Client: The target is a DUF2188 domain-containing protein from Caulobacter, and the site is a stretch of its strands and adjoining loops.

Target sequence: MRSIFVVSPFDGGWCVKVISTGEVMFFDTGGQAERRARALAGEARSYDGEAEVWIYDRTGRLVGRWIDDQYEIMTDPDDAVAA

Starting minibinder, 85 residues: SRPSLKELAREIEEIVERLLKAFGDPQARREAAKRLVGLARLWSGDRGVSIRVYRAVEAIVQKDPERLKIENRELQEYLKRKEAQ

This is the structural model for those sequences.
């Protein structure tokens, strides 16, 4: 019941990946992608679930996470699975 | 309405073959990925099909043409088996 939405860059734009389904969505900006991922996470929480949004930068590094509605900055992230 | 399994297999093969010839071009990768996502959405009611199309999309996102060849081959084999049922 934990949903994970990954926000990462892709070829001059950004994408959101839904880990549970493999679904991918494309956006022009990271802000647009992050907003959509947070909206999806909010919907997932409404079904009595937990949800996270993982934010990657252009080097493929995890730079932060939304865990429910709390933002956590990753100052020394582990090697994450590529976005 | 969504394409049939035969039409889907044919269209995906065309998308992948064309992309592989131009894989170094970011625009070609973006265009192919968007077309595949559109097809996966049309087949979202069939998880076996849609997940496999998204695996091909992931190979493009990761800029991995060898993985794309593998995912496409497995997808084509799956579609052929599914049509024979």
């Amino acid at each position: 019941m934990r949903s994970i939405f990954v926000v990462s860059p892709f070829d001059g734009g950004w994408c959101v990946k839904v880990i549970s389904t493999g679904e991918v969505m494309f956006f022009d900006t990271g802000g647009q992608a992050e907003r959509r991922a947070r909206a999806l996470a909010g919907e997932a929480r409404s079904y009595d679930g937990e949800a996270e949004v993982w934010i990657y930068d252009r080097t493929g590094r995890l730079v932060g996470r939304w865990i429910d509605d709390q933002y956590e900055i990753m100052t020394d992230p582990d090697d994450a699975v590529a976005a | 309405s969504r394409p049939s399994l035969k039409e889907l297999a044919r269209e995906i093969e065309e998308i992948v073959e064309r992309l592989l010839k131009a894989f170094g071009d970011p625009q070609a990768r973006r265009e192919a990925a968007k077309r595949l996502v559109g097809l996966a959405r049309l087949w979202s009611g069939d998880r076996g099909v849609s997940i496999r199309v998204y695996r091909a999309v992931e190979a493009i996102v990761q800029k991995d043409p060898e993985r794309l060849k593998i995912e496409n081959r497995e997808l084509q084999e799956y579609l052929k088996r599914k049509e024979a049922q």

How do they meet?

Consultant: The binder's second and third helices cover the target's hydrophobic F10, V24 and F26, with salt bridges to its D11 and K17. All structures and binding effects here are computed rather than measured, and may be mistaken.

Client: What does the binder mutation E58D do to binding?

Consultant: It is predicted to enhance binding. On helix 3, E58 both rests against target K17 and forms a salt bridge with it, while D58 keeps just the bridge. The shorter side chain may hold the charge pair with less flexibility. This mutant becomes the baseline.

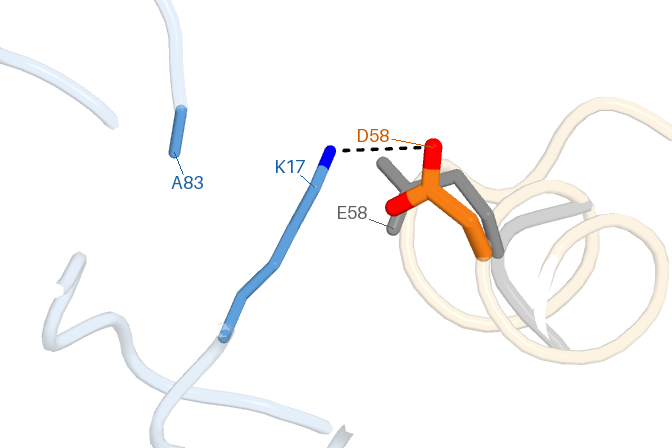
E58D near target K17 and A83, with the old side chain gray, the new one orange and target residues blue. These views use one predicted model apiece and draw its polar contacts as dashes; some don't hold up in repeat predictions, and the text doesn't count them.

Client: True or false: D58V with V61L would boost affinity.

Consultant: False; predicted affinity falls sharply, and no reliable binding arrangement emerges. Valine cannot replace D58's salt bridge to target K17, and leucine may crowd target F10 and F26, where V61 sits. Either could be responsible.

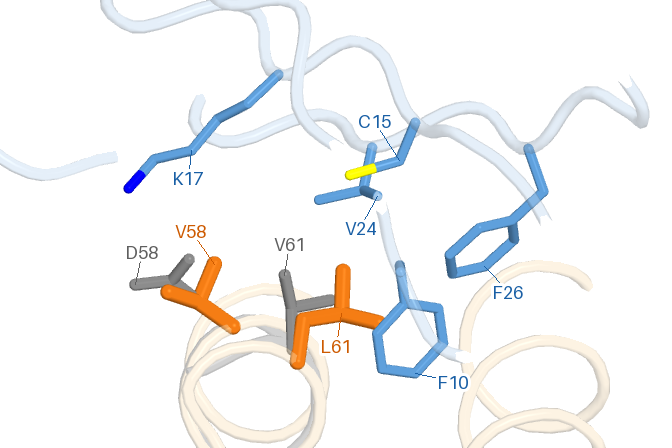
V61L and D58V overlaid on the baseline pose, near target F10, K17 and F26.

Client: With K34R and V61W, does the binder become less sticky?

Consultant: Yes, it is predicted to be far less sticky, with no dependable placement. In the baseline, binder K34 and V61 both lie against target F26. Arginine keeps the charge, so tryptophan's bulk is the likelier cause, though it isn't isolated.

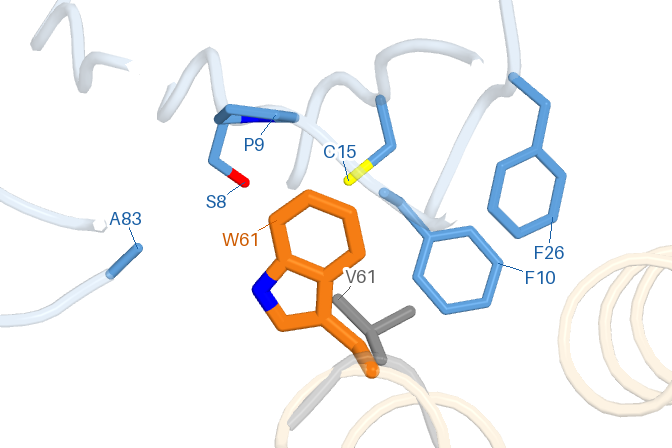
V61W overlaid on the baseline pose, near target F10, C15 and F26.

Client: Which direction does affinity move with R29Y?

Consultant: Downward, in the prediction. This helix 2 position trades a salt bridge with target D11 for contact with target F10. Meanwhile, binder I60 loses F10 and binder V61 loses target F26, suggesting that the ring disturbs nearby packing.

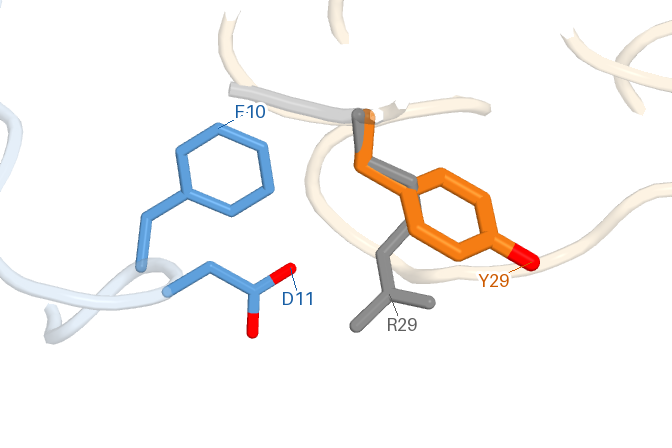
R29Y near target F10 and D11.

Client: Is A33V beneficial, detrimental or neutral?

Consultant: Strongly detrimental to predicted binding, with no trustworthy pose. A33, on helix 2, nestles against target F10 and F26. There is probably too little room beside those rings for a branched side chain.

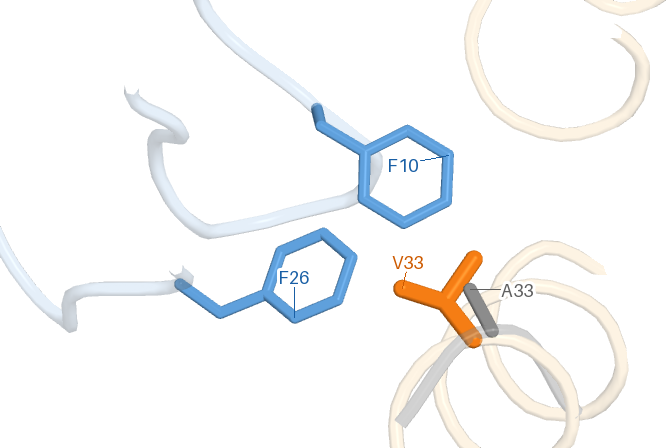
A33V overlaid on the baseline pose, near target F10 and F26.

Client: Explain what A33G with A56L does to binding.

Consultant: Predicted binding is about unchanged. G33 loses target F10 and only grazes target F26, which binder K34 no longer contacts. Binder position 56 has no lasting contact either way. Shrinking position 33 seems easier to tolerate than enlarging it, although A56L could be compensating. Neither mutation is kept.

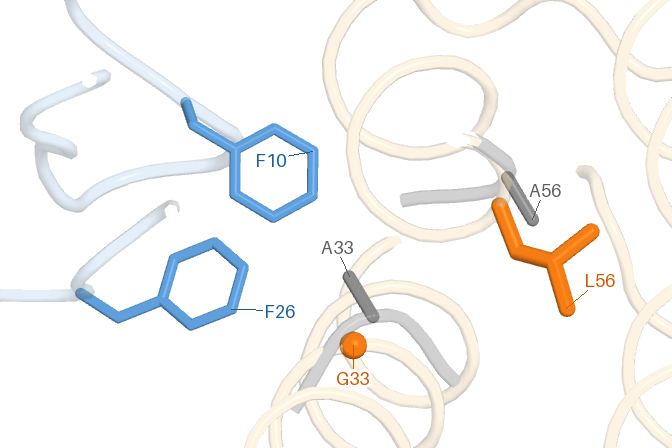
A33G and A56L, with target F10 and F26.

Client: True or false: R41E with I51A would raise affinity.

Consultant: True, computed affinity goes up. Binder R41, on helix 2, only brushes target M25, and binder I51, on helix 3, only brushes target T21. Neither replacement makes a steady contact, so the contacts don't explain the gain. Both join the baseline.

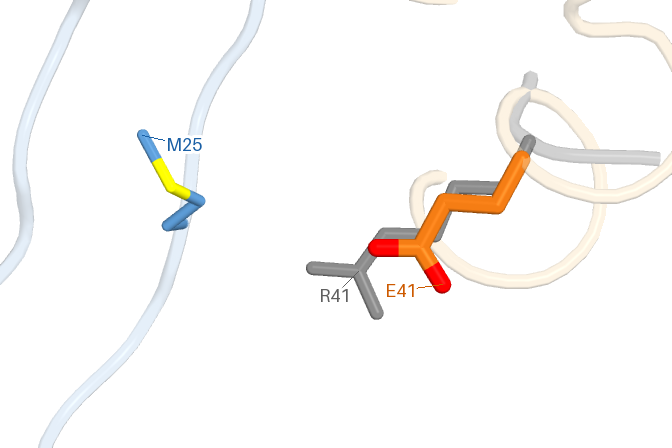
R41E near target M25.

Client: Is the mutant with P26E, A33D and Y54H less sticky?

Consultant: Yes, much less by prediction, and its placement is uncertain. Three contacts are altered together: P26 with target D11, A33 with target F10 and F26, and Y54 with target G22, E23 and V24. An acid beside D11 or against aromatic rings is plausibly unfavorable, but the blame can't be divided.

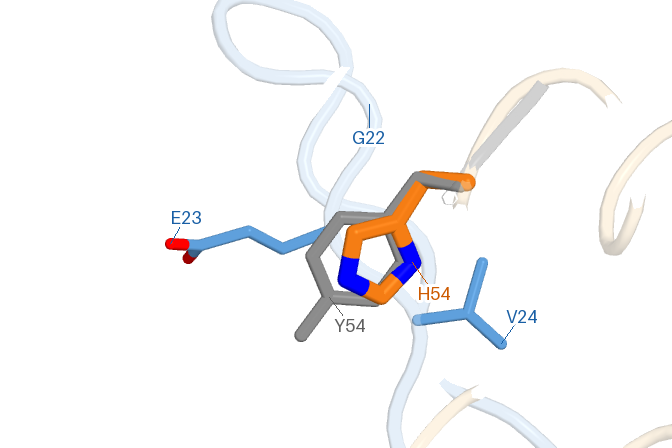
Y54H overlaid on the baseline pose, near target G22, E23 and V24.

Client: Which way does affinity go with V37A?

Consultant: Predicted affinity stays about where it is. On helix 2, alanine still reaches target F26, as valine does. Binder V57 gains contact with F26 while binder I60 loses target F10, so small adjustments may cancel out. The baseline keeps V37.

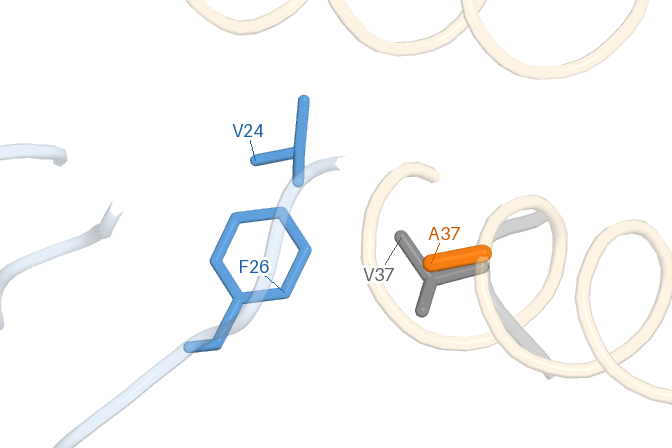
V37A near target V24 and F26.

Client: Choose a label for Q62F: beneficial, detrimental or neutral.

Consultant: Detrimental, by a large predicted margin. At the end of helix 3, Q62 hydrogen-bonds to the backbone of target A83. Phenylalanine cannot, and merely skims target K17, while binder R29 loses its packing against target D11. This edge seems poorly suited to a hydrophobic ring.

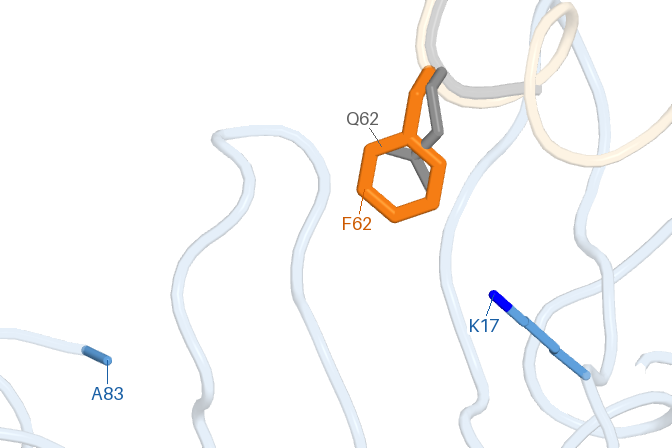
Q62F near target K17 and A83.

Client: How does R30E affect binding?

Consultant: It severely impairs modelled binding, leaving no convincing pose. From helix 2, R30 lies against target F10, hydrogen-bonds to the backbone of target D11 and pairs with target D28. Glutamate cannot donate that hydrogen bond and would probably repel both acids.

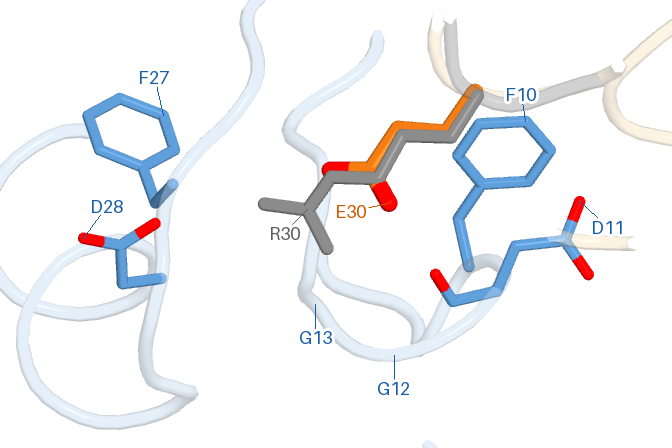
R30E overlaid on the baseline pose, near target F10, D11 and D28.

Client: True or false: A33F with R47Q would improve affinity.

Consultant: False; expected affinity drops steeply, and no clear docking emerges. Phenylalanine probably overfills alanine's space beside target F10 and F26, as valine seems to. However, R47, on helix 3, hydrogen-bonds to the backbone of target T21, so replacing it may also cost something.

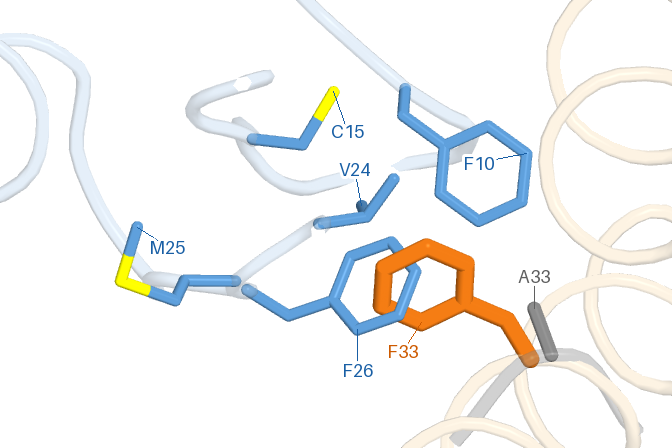
A33F overlaid on the baseline pose, near target F10, V24 and F26.

Client: Does Y54S make the binder less sticky?

Consultant: Yes, far less sticky in the prediction, with no reliable pose. Y54 extends from helix 3 across the target strand at G22, E23 and V24. Serine keeps a hydroxyl but lacks the ring, suggesting that the broad surface is what matters.

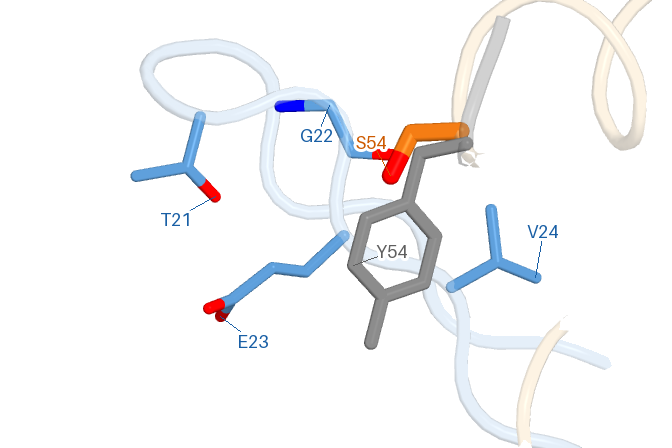
Y54S overlaid on the baseline pose, near target G22, E23 and V24.

Client: Where does affinity move with R29L?

Consultant: Downward, as computed. Arginine rests against target D11 and forms a salt bridge with it, whereas leucine hardly reaches D11 or target F10. As with tyrosine, a largely hydrophobic side chain may be a poor match beside this acidic loop.

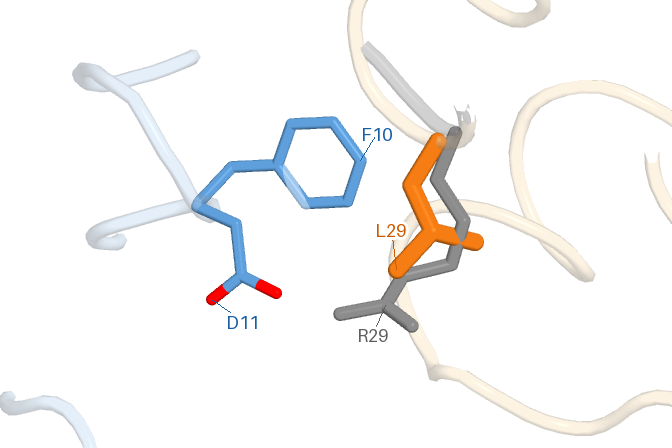
R29L near target F10 and D11.

Client: Are R29Y, V57I and V61F together beneficial, detrimental or neutral?

Consultant: Highly detrimental in the prediction, with the placement unresolved. R29Y removes the bridge to target D11 and is unfavorable alone. Enlarging V57, against target V24, and V61, against target F10 and F26, may also crowd helix 3 off the surface.

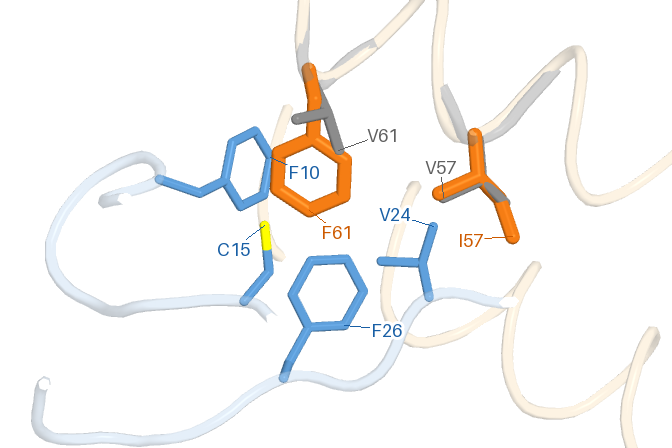
V61F and V57I overlaid on the baseline pose, near target F10, V24 and F26.

Client: What do E13R, R29E and S50A do to binding?

Consultant: They greatly impair predicted binding. Position 29 loses target D11 and the pose shifts. Binder R30 and A33 come off target F10, and binder Q62 loses its bond to target A83. Binder positions 13 and 50, on helices 1 and 3, have no steady target contact before or after, but could act indirectly, so no single mutation can be blamed.

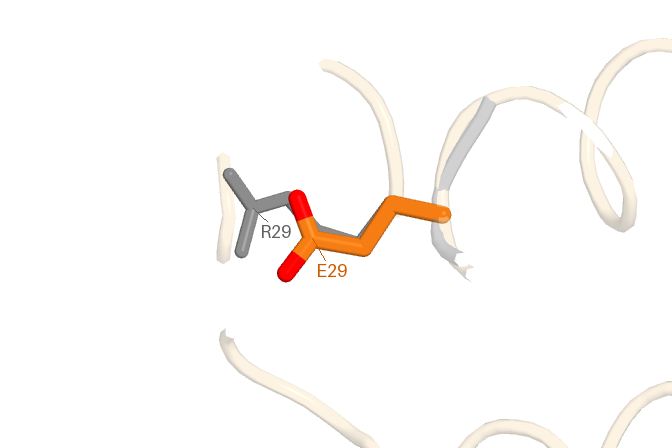
R29E, with the baseline binder overlaid on the mutant's pose and no target residue near enough to draw.

Client: True or false: A33D with I60V would boost affinity.

Consultant: False; modelled affinity goes far down, without a credible pose. Aspartate would put a charge against target F10 and F26, where shedding its water is probably costly. Shortening I60, on helix 3, may also weaken its contact with F10.

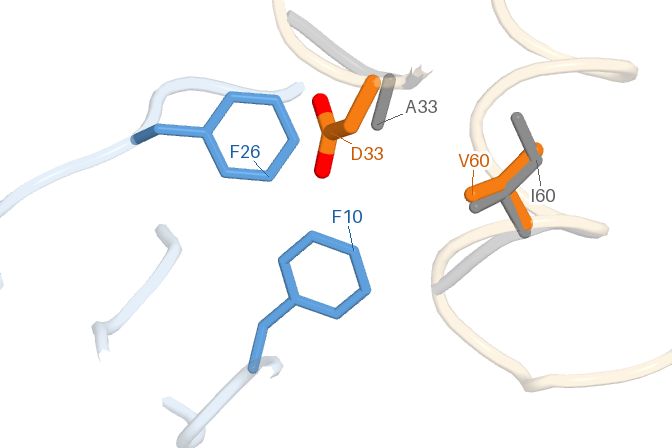
A33D and I60V overlaid on the baseline pose, near target F10 and F26.

Client: With R29E, K34I and E41R, does the binder become less sticky?

Consultant: No, it is predicted to become stickier. I34 lies against target F26 as lysine did, and the restored R41 brushes target M25. Binder V57 gains target F26 and binder K63 gains target F10, although R30's packing on F10 and Q62's bond to target A83 are lost.

E29 replaces the salt bridge to target D11 with a nearby like charge, so that bridge appears dispensable here. Better hydrophobic packing may outweigh the repulsion, but no mutation is isolated. All three enter the baseline.

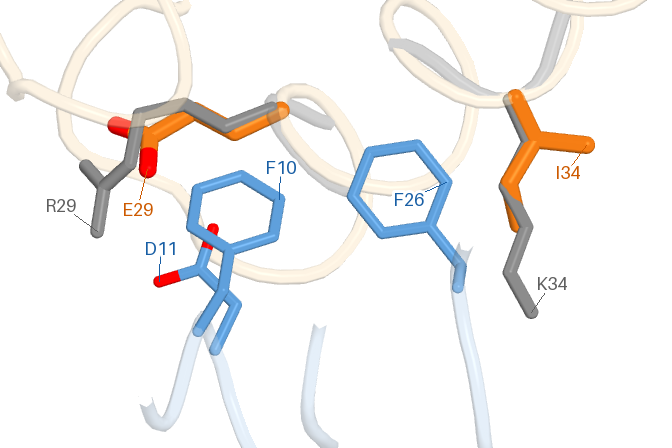
R29E and K34I near target F10, D11 and F26.

Client: Which direction does affinity take with R30V and Y54I?

Consultant: Downward, with a different predicted pose. Binder position 30 goes from grazing target F10 and D11 to lying against target I19 and S20. Binder position 54 leaves target G22, E23 and V24 for the target's W54, R65 and M74. Losing the tyrosine may remove an anchor, though R30V could contribute. Neither is kept.

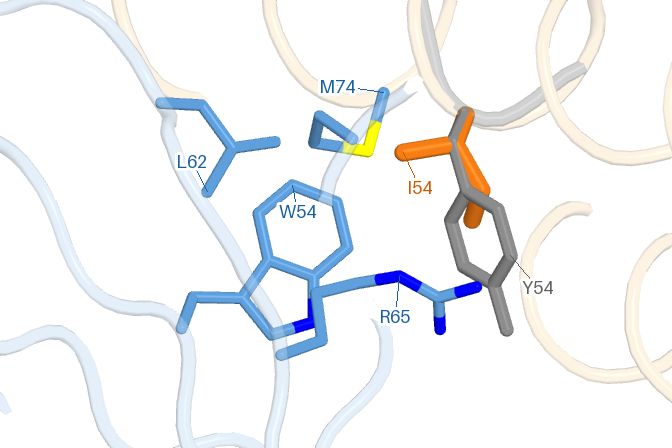
Y54I near target W54, R65 and M74, with the baseline binder overlaid on the mutant's pose.

Client: Which design comes out best overall?

Consultant: The one carrying R29E, K34I, I51A and E58D, with position 41 back at arginine. Its predicted binding is far better than the starting design's, and its interface is modelled with confidence.

Its sequence: SRPSLKELAREIEEIVERLLKAFGDPQAEREAAIRLVGLARLWSGDRGVSARVYRAVDAIVQKDPERLKIENRELQEYLKRKEAQ

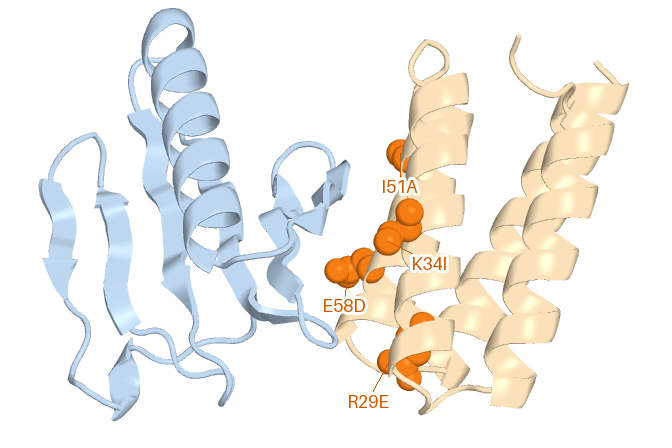
The final complex, with the target pale blue, the binder pale orange and side chains that differ from the start as orange spheres.

Client: So what does this target want from a binder?

Consultant: The predictions favor a snug hydrophobic face over target F10, V24 and F26, made of binder A33, I34, V37, V57, I60 and V61. Position 33 should stay tiny and uncharged, while 37 tolerates alanine. Valine is the safest choice at 61, since every larger replacement fares much worse, though always alongside other mutations.

Around that face, they favor binder Y54's ring across the target strand, D58 paired with target K17, and R30 and Q62 left in place. Binder P26 and K63 contact target D11, but neither is varied alone. Position 29 depends on context: arginine beats tyrosine or leucine, while glutamate appears in both a poor mutant and the best one.

The clearest things the predictions advise against are bulk at binder position 33, an acid at 30, a small residue at 54 and a hydrophobic ring at 62.